# Fitting a nanobody to a helix-and-loop site on a Paenibacillus protein

A surface that mixes charged, polar and greasy side chains poses a chemical problem: a binder must cover the nonpolar parts while replacing the water it strips from the polar ones. The target here, an HTH cro/C1-type domain-containing protein from Paenibacillus, offered such a surface, with helices rich in lysine, glutamate and glutamine beside a largely hydrophobic loop. All structures and binding outcomes below were computed, and none was tested by experiment.

Target sequence: MIKTETAYRRAKEKLKDHKAYIANEKLRLESMGLSKDQISHAVQPLLAFKGELEQDIQHYEMIKQGVFLPIETIMEVGKNLIAHRIYMNLSQAELAKRLGVSEAQVSRDERNEYEGATTEKIQSVMNALGLKTTIHIETAAV

Starting nanobody (VHH): QVQLVETGGGLVQPGGSLRLSCTASGFTSSKPLLTWYRQAPGKQRELVAVILARLNYINYTDSVRGRFTISRDNTKNMVYLQMNSLKPEDTAVYYCNVLGSDSWGQGTQVTVSS

This is the structural model for those sequences.
Amino acid sequence: MIKTETAYRRAKEKLKDHKAYIANEKLRLESMGLSKDQISHAVQPLLAFKGELEQDIQHYEMIKQGVFLPIETIMEVGKNLIAHRIYMNLSQAELAKRLGVSEAQVSRDERNEYEGATTEKIQSVMNALGLKTTIHIETAAV
Amino acid sequence: QVQLVETGGGLVQPGGSLRLSCTASGFTSSKPLLTWYRQAPGKQRELVAVILARLNYINYTDSVRGRFTISRDNTKNMVYLQMNSLKPEDTAVYYCNVLGSDSWGQGTQVTVSS
């Protein structure tokens, strides 16, 4: 996920360049006599990458507007914590200070999206960010 | 290819109401996050509201919370934005989209002026 304004600007530039690359690639393949279906198939990986990049960019924009994605699984908690830190304009160093840990520890945790973090660490990060949570677990419908 | 058509814009007085409609088709995802954005002259496009109907998840930016309501009719591939208590600051071109799409419609102009 995009975590900084610098990474956001780079991602927007990369999206612009990648769109131009796709357009030029389509023209090149047309000049080689490929059919519409052949061209569509050949550019699919490029379109998939464009879509992923667009999602990352738009997700950062949502975060900056205070709009957060829902947590559907426990695996998504870490990404949501990072999103709230970004929204608060809180640096990793400032979060580390609140937690009483090194900035390097926060950097590693966020690079891994808190995957494998203890429930105690997750709760301490929530507390440091001032977050209130309620978790409801329901039996799946039969 | 995602295709988006926005309608329902117009001129309205402060405190008035408008209902925007969006037809959205060509999704490749089974779980589209549908969005409304707006762009005022000289400003960047900003998010207004989001809906993921499968989960009954709805959210708004703070500037419109309590005044705007997003909804969806899955049977007609329609997304709506009910805008109440309109202010001059809401004047913009309004766009609907899907998360991860860079295919934008023409938008619909909303002008709030006395």

Residues are numbered sequentially along each chain, without an antibody numbering scheme. Each candidate was made from, and compared with, the best design so far, called the baseline.

In the starting model, the binder's framework Leu47 lay against target Met62 and Val67. In CDR2, Val50 and Asn59 also met Val67, Arg54 and Leu55 met Glu72, and Tyr57 rested on Pro70 while hydrogen bonding to the Phe68 backbone. In CDR3, the backbones of Gly100 and Ser101 bonded to target Gln58, and Asp102 paired with Lys19, close to the like-charged Glu54.

## Ser30Asp/Leu52Ile/Ser101Thr

Computed binding went up with these mutations, and the candidate became the baseline. In CDR2, Leu52 had only grazed target Glu72, whereas Ile52 packed against Pro70, a suitably nonpolar partner. Thr101 kept the backbone hydrogen bond to Gln58, and CDR1 position 30 had no lasting contact in either form. In the framework, Arg45 gained a salt bridge to target Glu61 and Leu47 reached Gln65. No single mutation could be given the credit.

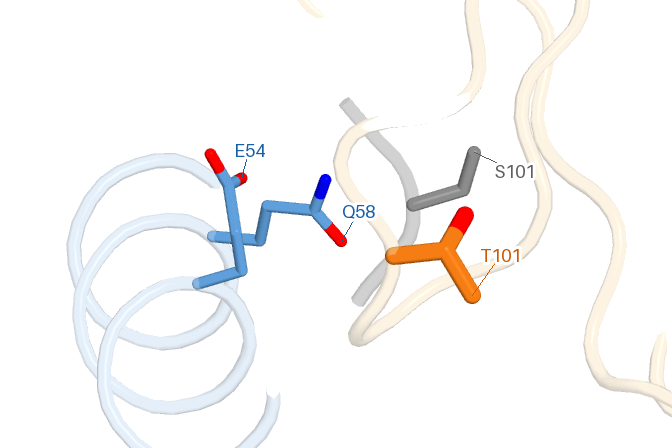
Ser101Thr near target Glu54 and Gln58, with the old side chain in gray, the new one in orange and target residues in blue. Only one of the repeated predictions is pictured each time, with dashes for its possible hydrogen bonds; the text follows the consensus of the predictions, so the two can differ.

## Tyr57Asp/Asn59Leu/Gly100Thr

Predicted affinity was far lower, and the baseline stayed. The candidate could not be placed reliably on the target, so only the old contacts offered clues. Aspartate removed the ring that had covered target Pro70, leucine replaced the amide lying on Val67, and threonine added a branched side chain where the CDR3 backbone approached Gln58. Any of these could have contributed.

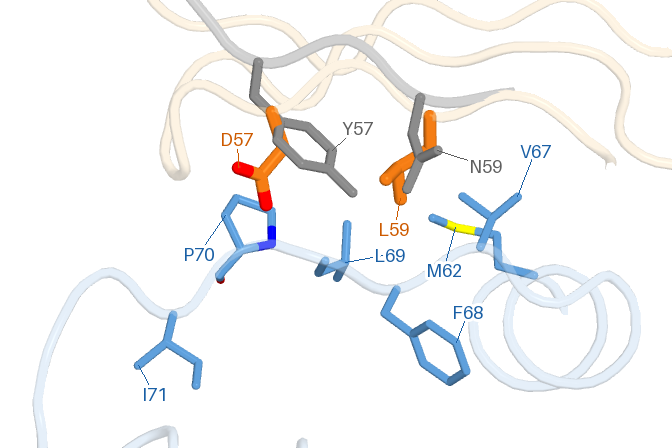
Asn59Leu and Tyr57Asp laid onto the earlier design's pose, with target Met62, Val67, Phe68, Leu69, Pro70 and Ile71.

## Arg54Ser

This mutation left predicted binding about the same and was not kept. Serine gave up the CDR2 salt bridge to target Glu72, and binder Leu47 lost touch with Gln65, but Lys31 in CDR1 now paired with Glu72. That exchange of partners may have compensated for the missing arginine.

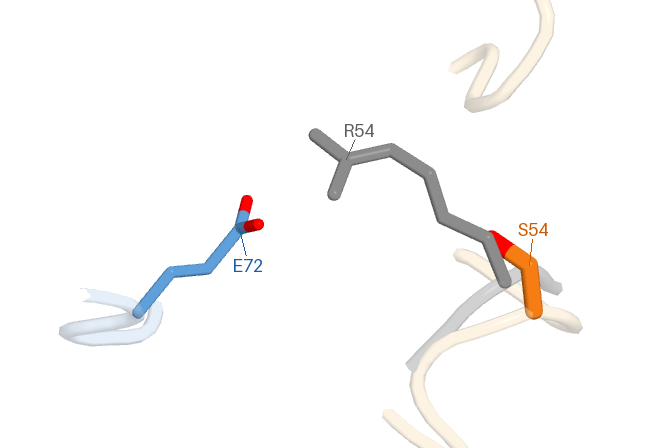
Arg54Ser beside target Glu72.

## Ile52Gly/Arg54Ser/Asp102Trp

The candidate was expected to be a much weaker binder and was dropped. No dependable model of its complex emerged. Glycine removed the side chain on target Pro70, while tryptophan displaced a carboxylate that, in the baseline, bridged both Lys19 and Lys50. Since Arg54Ser alone had been tolerated, those two mutations were the likelier causes.

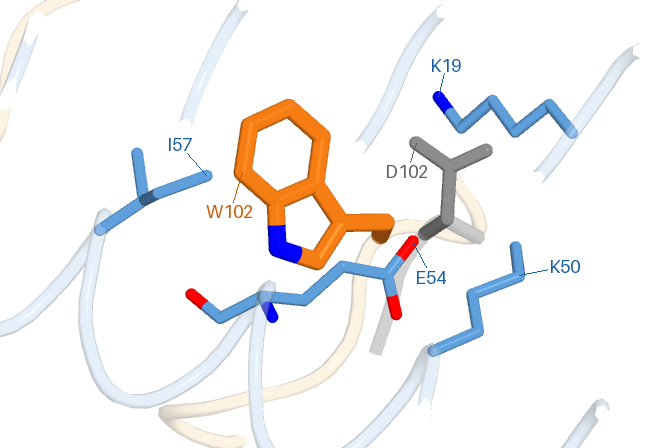
Asp102Trp with target Lys19, Lys50, Glu54 and Ile57.

## Leu55Val/Gly100Leu/Thr101Leu

Computed binding went down sharply, leaving the baseline unchanged. The new contacts could not be read, because the binder's position was uncertain. Valine shortened the CDR2 side chain that had lain against target Glu72, and two leucines entered the CDR3 segment that bonded to Gln58. Greasy bulk may have suited that polar helix face poorly, although the mutations were not separated.

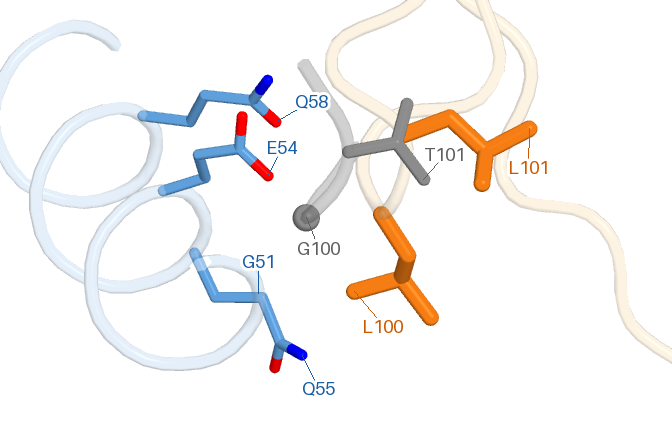
Gly100Leu and Thr101Leu with target Gly51, Glu54, Gln55 and Gln58.

## Asp102Ser

On its own, Asp102Ser was predicted to diminish binding, and it was set aside. The modelled complex became unreliable. Aspartate had formed salt bridges with target Lys19 and Lys50, which neutral serine could not replace. The attraction to the lysines apparently outweighed any repulsion from nearby Glu54, a reading that also fitted the earlier candidate carrying tryptophan here.

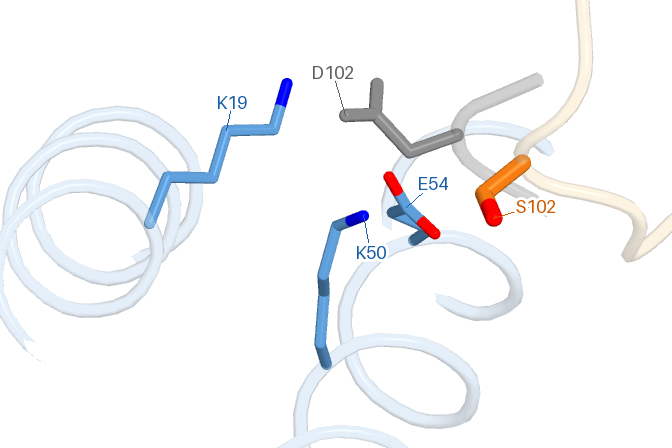
Asp102Ser with target Lys19, Lys50 and Glu54.

## Tyr57Arg/Leu99Ile/Gly100Glu

Predicted binding was much weaker, so none of the three was retained. Without a trustworthy docked structure, the cause remained open. Arginine replaced the ring on target Pro70, isoleucine reshaped the CDR3 side chain that had met Gln58 and Met62, and glutamate brought bulk and negative charge near the target's own Glu54.

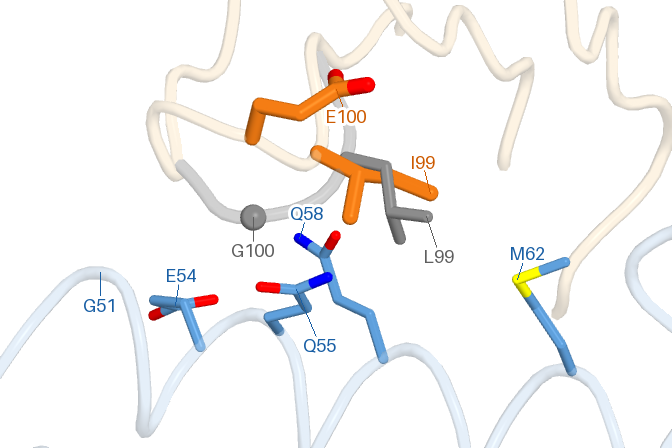
Leu99Ile and Gly100Glu laid onto the earlier design's pose, with target Gly51, Glu54, Gln55, Gln58 and Met62.

## Val50Tyr

This single mutation was predicted to diminish binding greatly and was discarded. Val50 in CDR2 had only brushed target Val67, which might have suggested room to grow. With tyrosine, however, the binder found no well-defined position. The space was probably too small for a rigid ring and its hydroxyl.

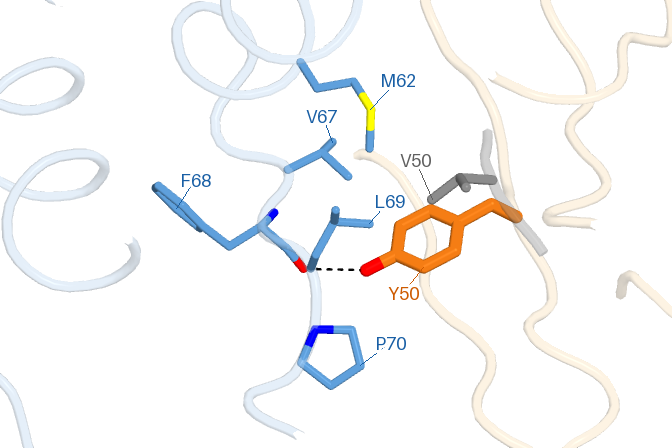
Val50Tyr with target Met62, Val67, Phe68, Leu69 and Pro70.

## Pro32Gly

Predicted affinity was higher, and Gly32 joined the baseline. Neither residue at this CDR1 position held a persistent contact with the target, so contacts did not explain the gain. Proline restricts the backbone while glycine frees it, and the loop may have settled more comfortably.

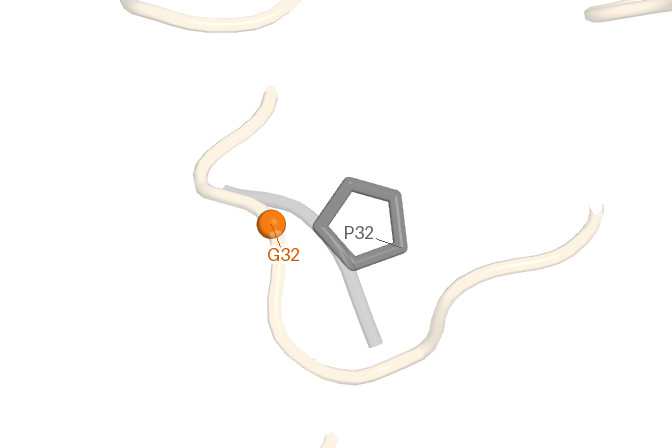
Pro32Gly, with no target residue close enough to be drawn.

## Leu33Phe/Val50Leu/Asn59Trp

Computed binding went down, and the baseline was retained. Phe33 in CDR1 packed on target Leu69, which Leu33 had hardly reached. Leu50 also met Leu69, in place of valine's contact with Val67, while Trp59 stayed on Val67.

Elsewhere, binder Leu47 gained a backbone hydrogen bond to Gln65, and Leu99 gained contact with Met62. However, the framework lost the hydrogen bond from Tyr37 to Glu61, along with the packing of Leu47 on Met62 and Thr61 on Gln65. Together, the larger side chains may have shifted the framework out of its seat.

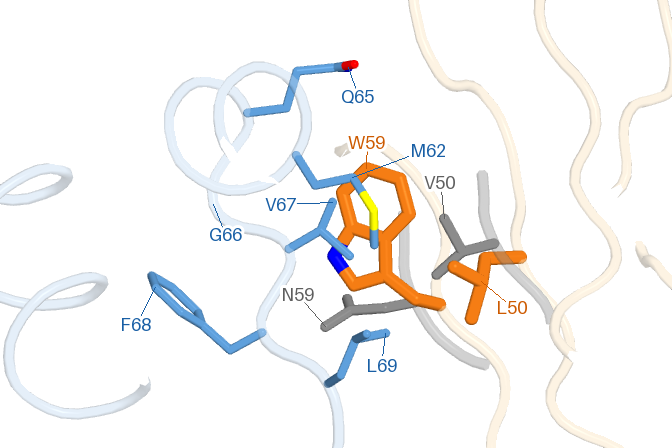
Asn59Trp and Val50Leu with target Met62, Gln65, Gly66, Val67, Phe68 and Leu69.

## Leu99Phe

Leu99Phe was predicted to boost binding and was carried forward. In the baseline, this CDR3 leucine touched target Gln55 and Gln58. Phenylalanine kept both and extended to His59 and Met62, while binder Thr101 regained its backbone hydrogen bond to Gln58. A flat ring can lie against amides, histidine and methionine alike, and it probably covered this stretch of helix more fully.

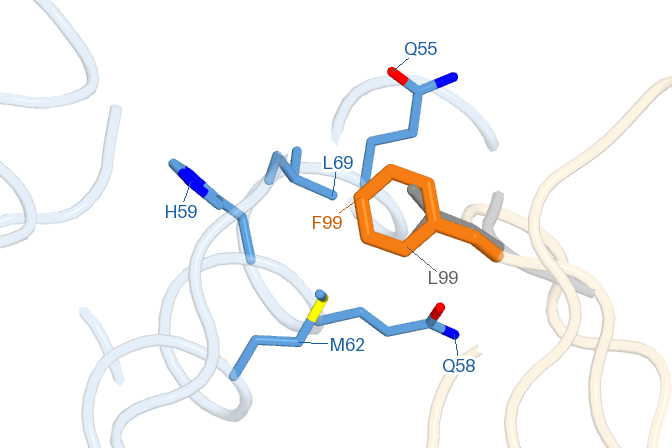
Leu99Phe with target Gln55, Gln58, His59, Met62 and Leu69.

## Lys31Asp

Predicted affinity hardly moved, and Lys31 stayed. Neither side chain at this CDR1 position engaged the target consistently, which probably explained why reversing the charge mattered so little. Binder Leu33 picked up contact with Met62, and Thr61 traded packing on Gln65 for a hydrogen bond to it.

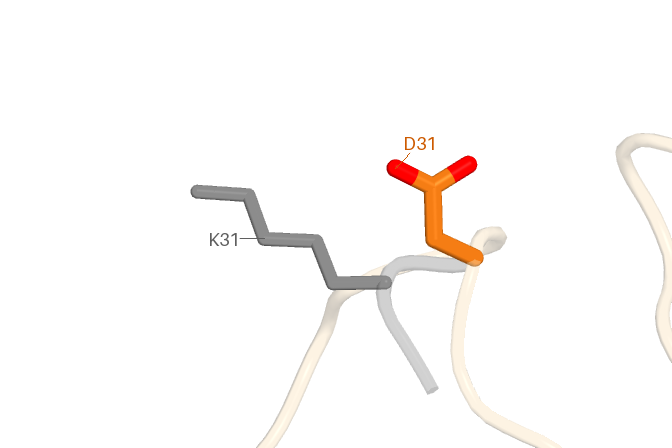
Lys31Asp, with no target residue near enough to be shown.

## Asn56Asp

Computed binding was essentially unchanged, and the mutation was not adopted. Although its CDR2 neighbors Leu55 and Tyr57 touched the target, position 56 made no regular contact as either residue. The added charge presumably remained in water.

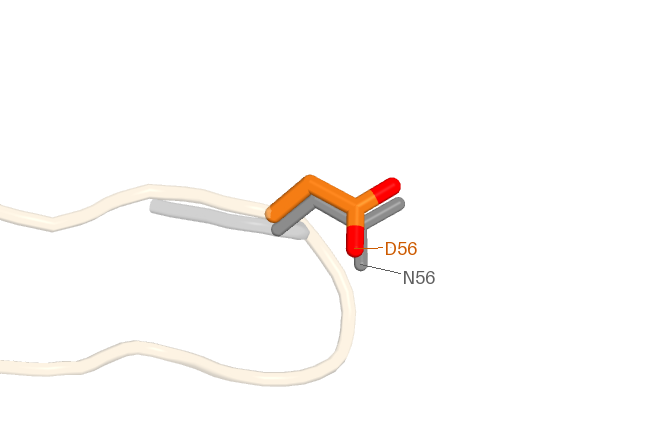
Asn56Asp, with no target residue within drawing range.

## Gly100His

With histidine here, predicted binding was far weaker, so glycine was kept. His100 hydrogen bonded to target Gln55 and packed against it, but the backbone bonds from both positions 100 and 101 to Gln58 disappeared. Glycine probably allowed a close approach or a backbone shape that larger residues could not match. The candidates carrying threonine, leucine or glutamate here agreed with that inference, though only histidine was tested alone.

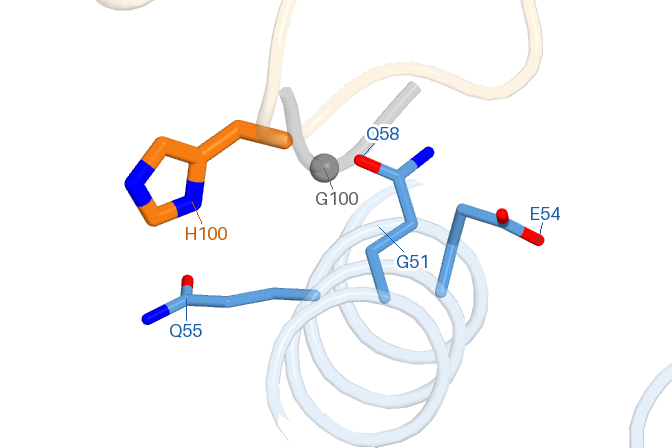
Gly100His with target Gly51, Glu54, Gln55 and Gln58.

## Ser29Phe/Leu33Ile/Ala53Ile

This candidate was expected to be a stronger binder and became the baseline. Phe29 and Ile33 in CDR1 and Ile53 in CDR2 made no sustained contact with the target; of the old residues, only Leu33 had skimmed Met62 and Leu69. Binder Phe99, however, now reached Leu69. An indirect adjustment of the loops was plausible, but could not be traced to one mutation.

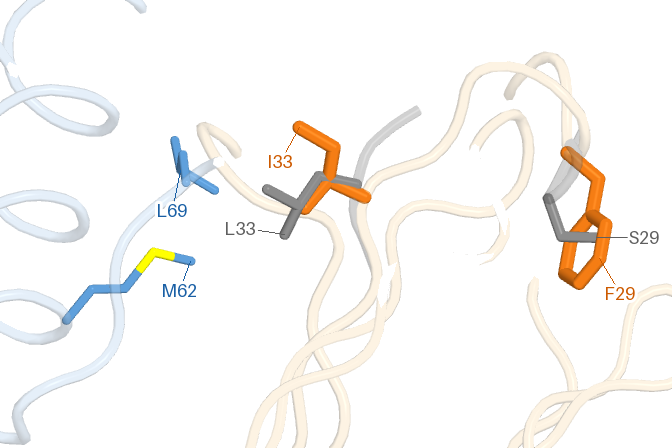
Leu33Ile and Ser29Phe with target Met62 and Leu69.

## Thr101Trp

Predicted affinity was lower, and threonine remained. Trp101 preserved the backbone hydrogen bond to target Gln58 but added no contact of its own, and binder Asn97 lost its bond to the same glutamine. The large indole may have disturbed CDR3, in keeping with the earlier predicted loss when leucine was placed here alongside other mutations.

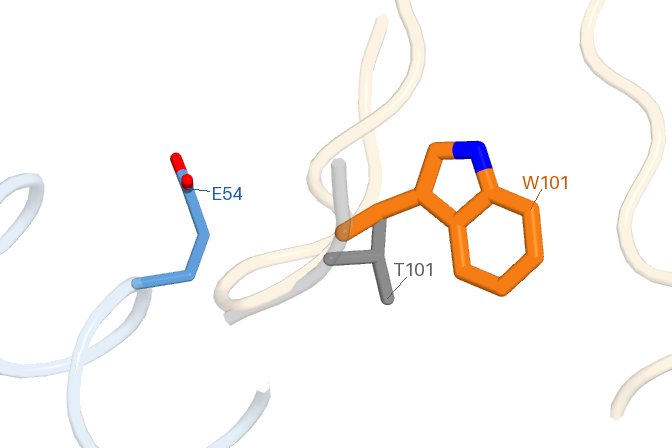
Thr101Trp beside target Glu54.

## Arg54Ser/Asn56Asp/Phe99Leu

Computed binding fell steeply, and the baseline held. Phe99 had spanned target Gln55, Gln58, His59, Met62 and Leu69, whereas leucine touched only Gln58. Ser54 lost the Glu72 salt bridge, Asp56 remained unengaged, and binder Asp102 no longer packed on Glu54. Both CDR2 mutations had been neutral singly in earlier baselines, so the missing ring was the likeliest cause, although a combined effect was possible.

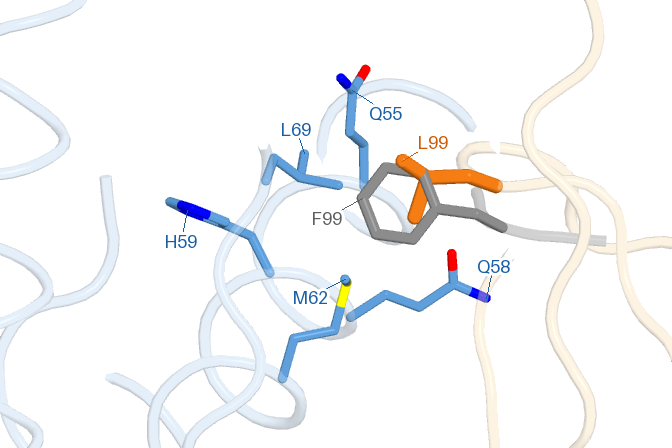
Phe99Leu with target Gln55, Gln58, His59, Met62 and Leu69.

## Asn97Ser

The serine candidate was expected to be a weaker binder and was not kept. Asn97 in CDR3 had hydrogen bonded to target Gln58, and serine was apparently too short to do so. Binder Asp102 also lost its packing on Glu54, suggesting that the asparagine helped position the loop.

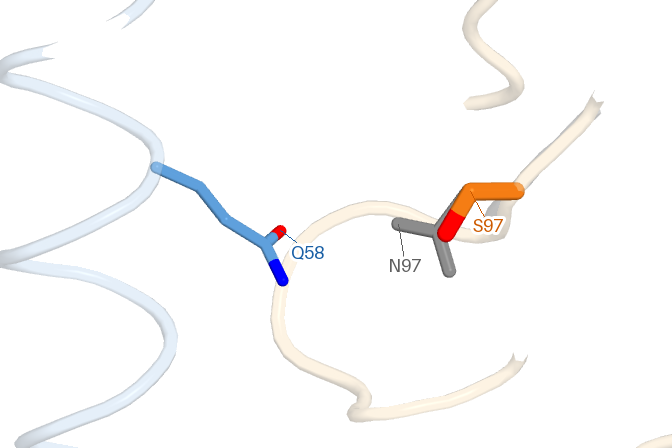
Asn97Ser beside target Gln58.

## The resulting design and what the predictions favored

The best design overall carried Ser29Phe/Ser30Asp/Pro32Gly/Leu33Ile/Leu52Ile/Ala53Ile/Leu99Phe/Ser101Thr. Its predicted binding was far stronger than that of the starting nanobody, and its interface was modelled with confidence.

Final sequence: QVQLVETGGGLVQPGGSLRLSCTASGFTFDKGILTWYRQAPGKQRELVAVIIIRLNYINYTDSVRGRFTISRDNTKNMVYLQMNSLKPEDTAVYYCNVFGTDSWGQGTQVTVSS

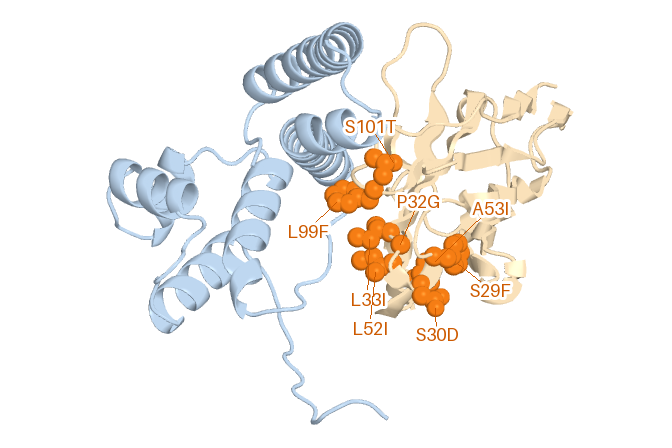
The whole final complex, with the target in pale blue, the binder in pale orange and side chains that differ from the start as orange spheres.

The predictions favored a CDR3 organized around target Gln58, with hydrogen bonds from the Asn97 amide and from the backbones of Gly100 and a small residue at 101. They also favored an aromatic ring at binder position 99, reaching from Gln55 to Met62 and Leu69, and a carboxylate at 102 facing Lys19.

Around the target's hydrophobic loop, the favored design kept a compact Val50 against Met62, Asn59 on Val67, and Ile52 and Tyr57 on Pro70, although these last three were never varied alone. The framework contributed through Tyr37 and Arg45 at Glu61, and through Leu47 across Met62, Gln65 and Val67. Charge changes at binder positions 31, 54 and 56 mattered little when made singly, while flexibility at 32 appeared to help.

The predictions argued against bulk at binder positions 50 and 101, any side chain at 100, a shorter residue at 97, and loss of the ring at 99 or the negative charge at 102.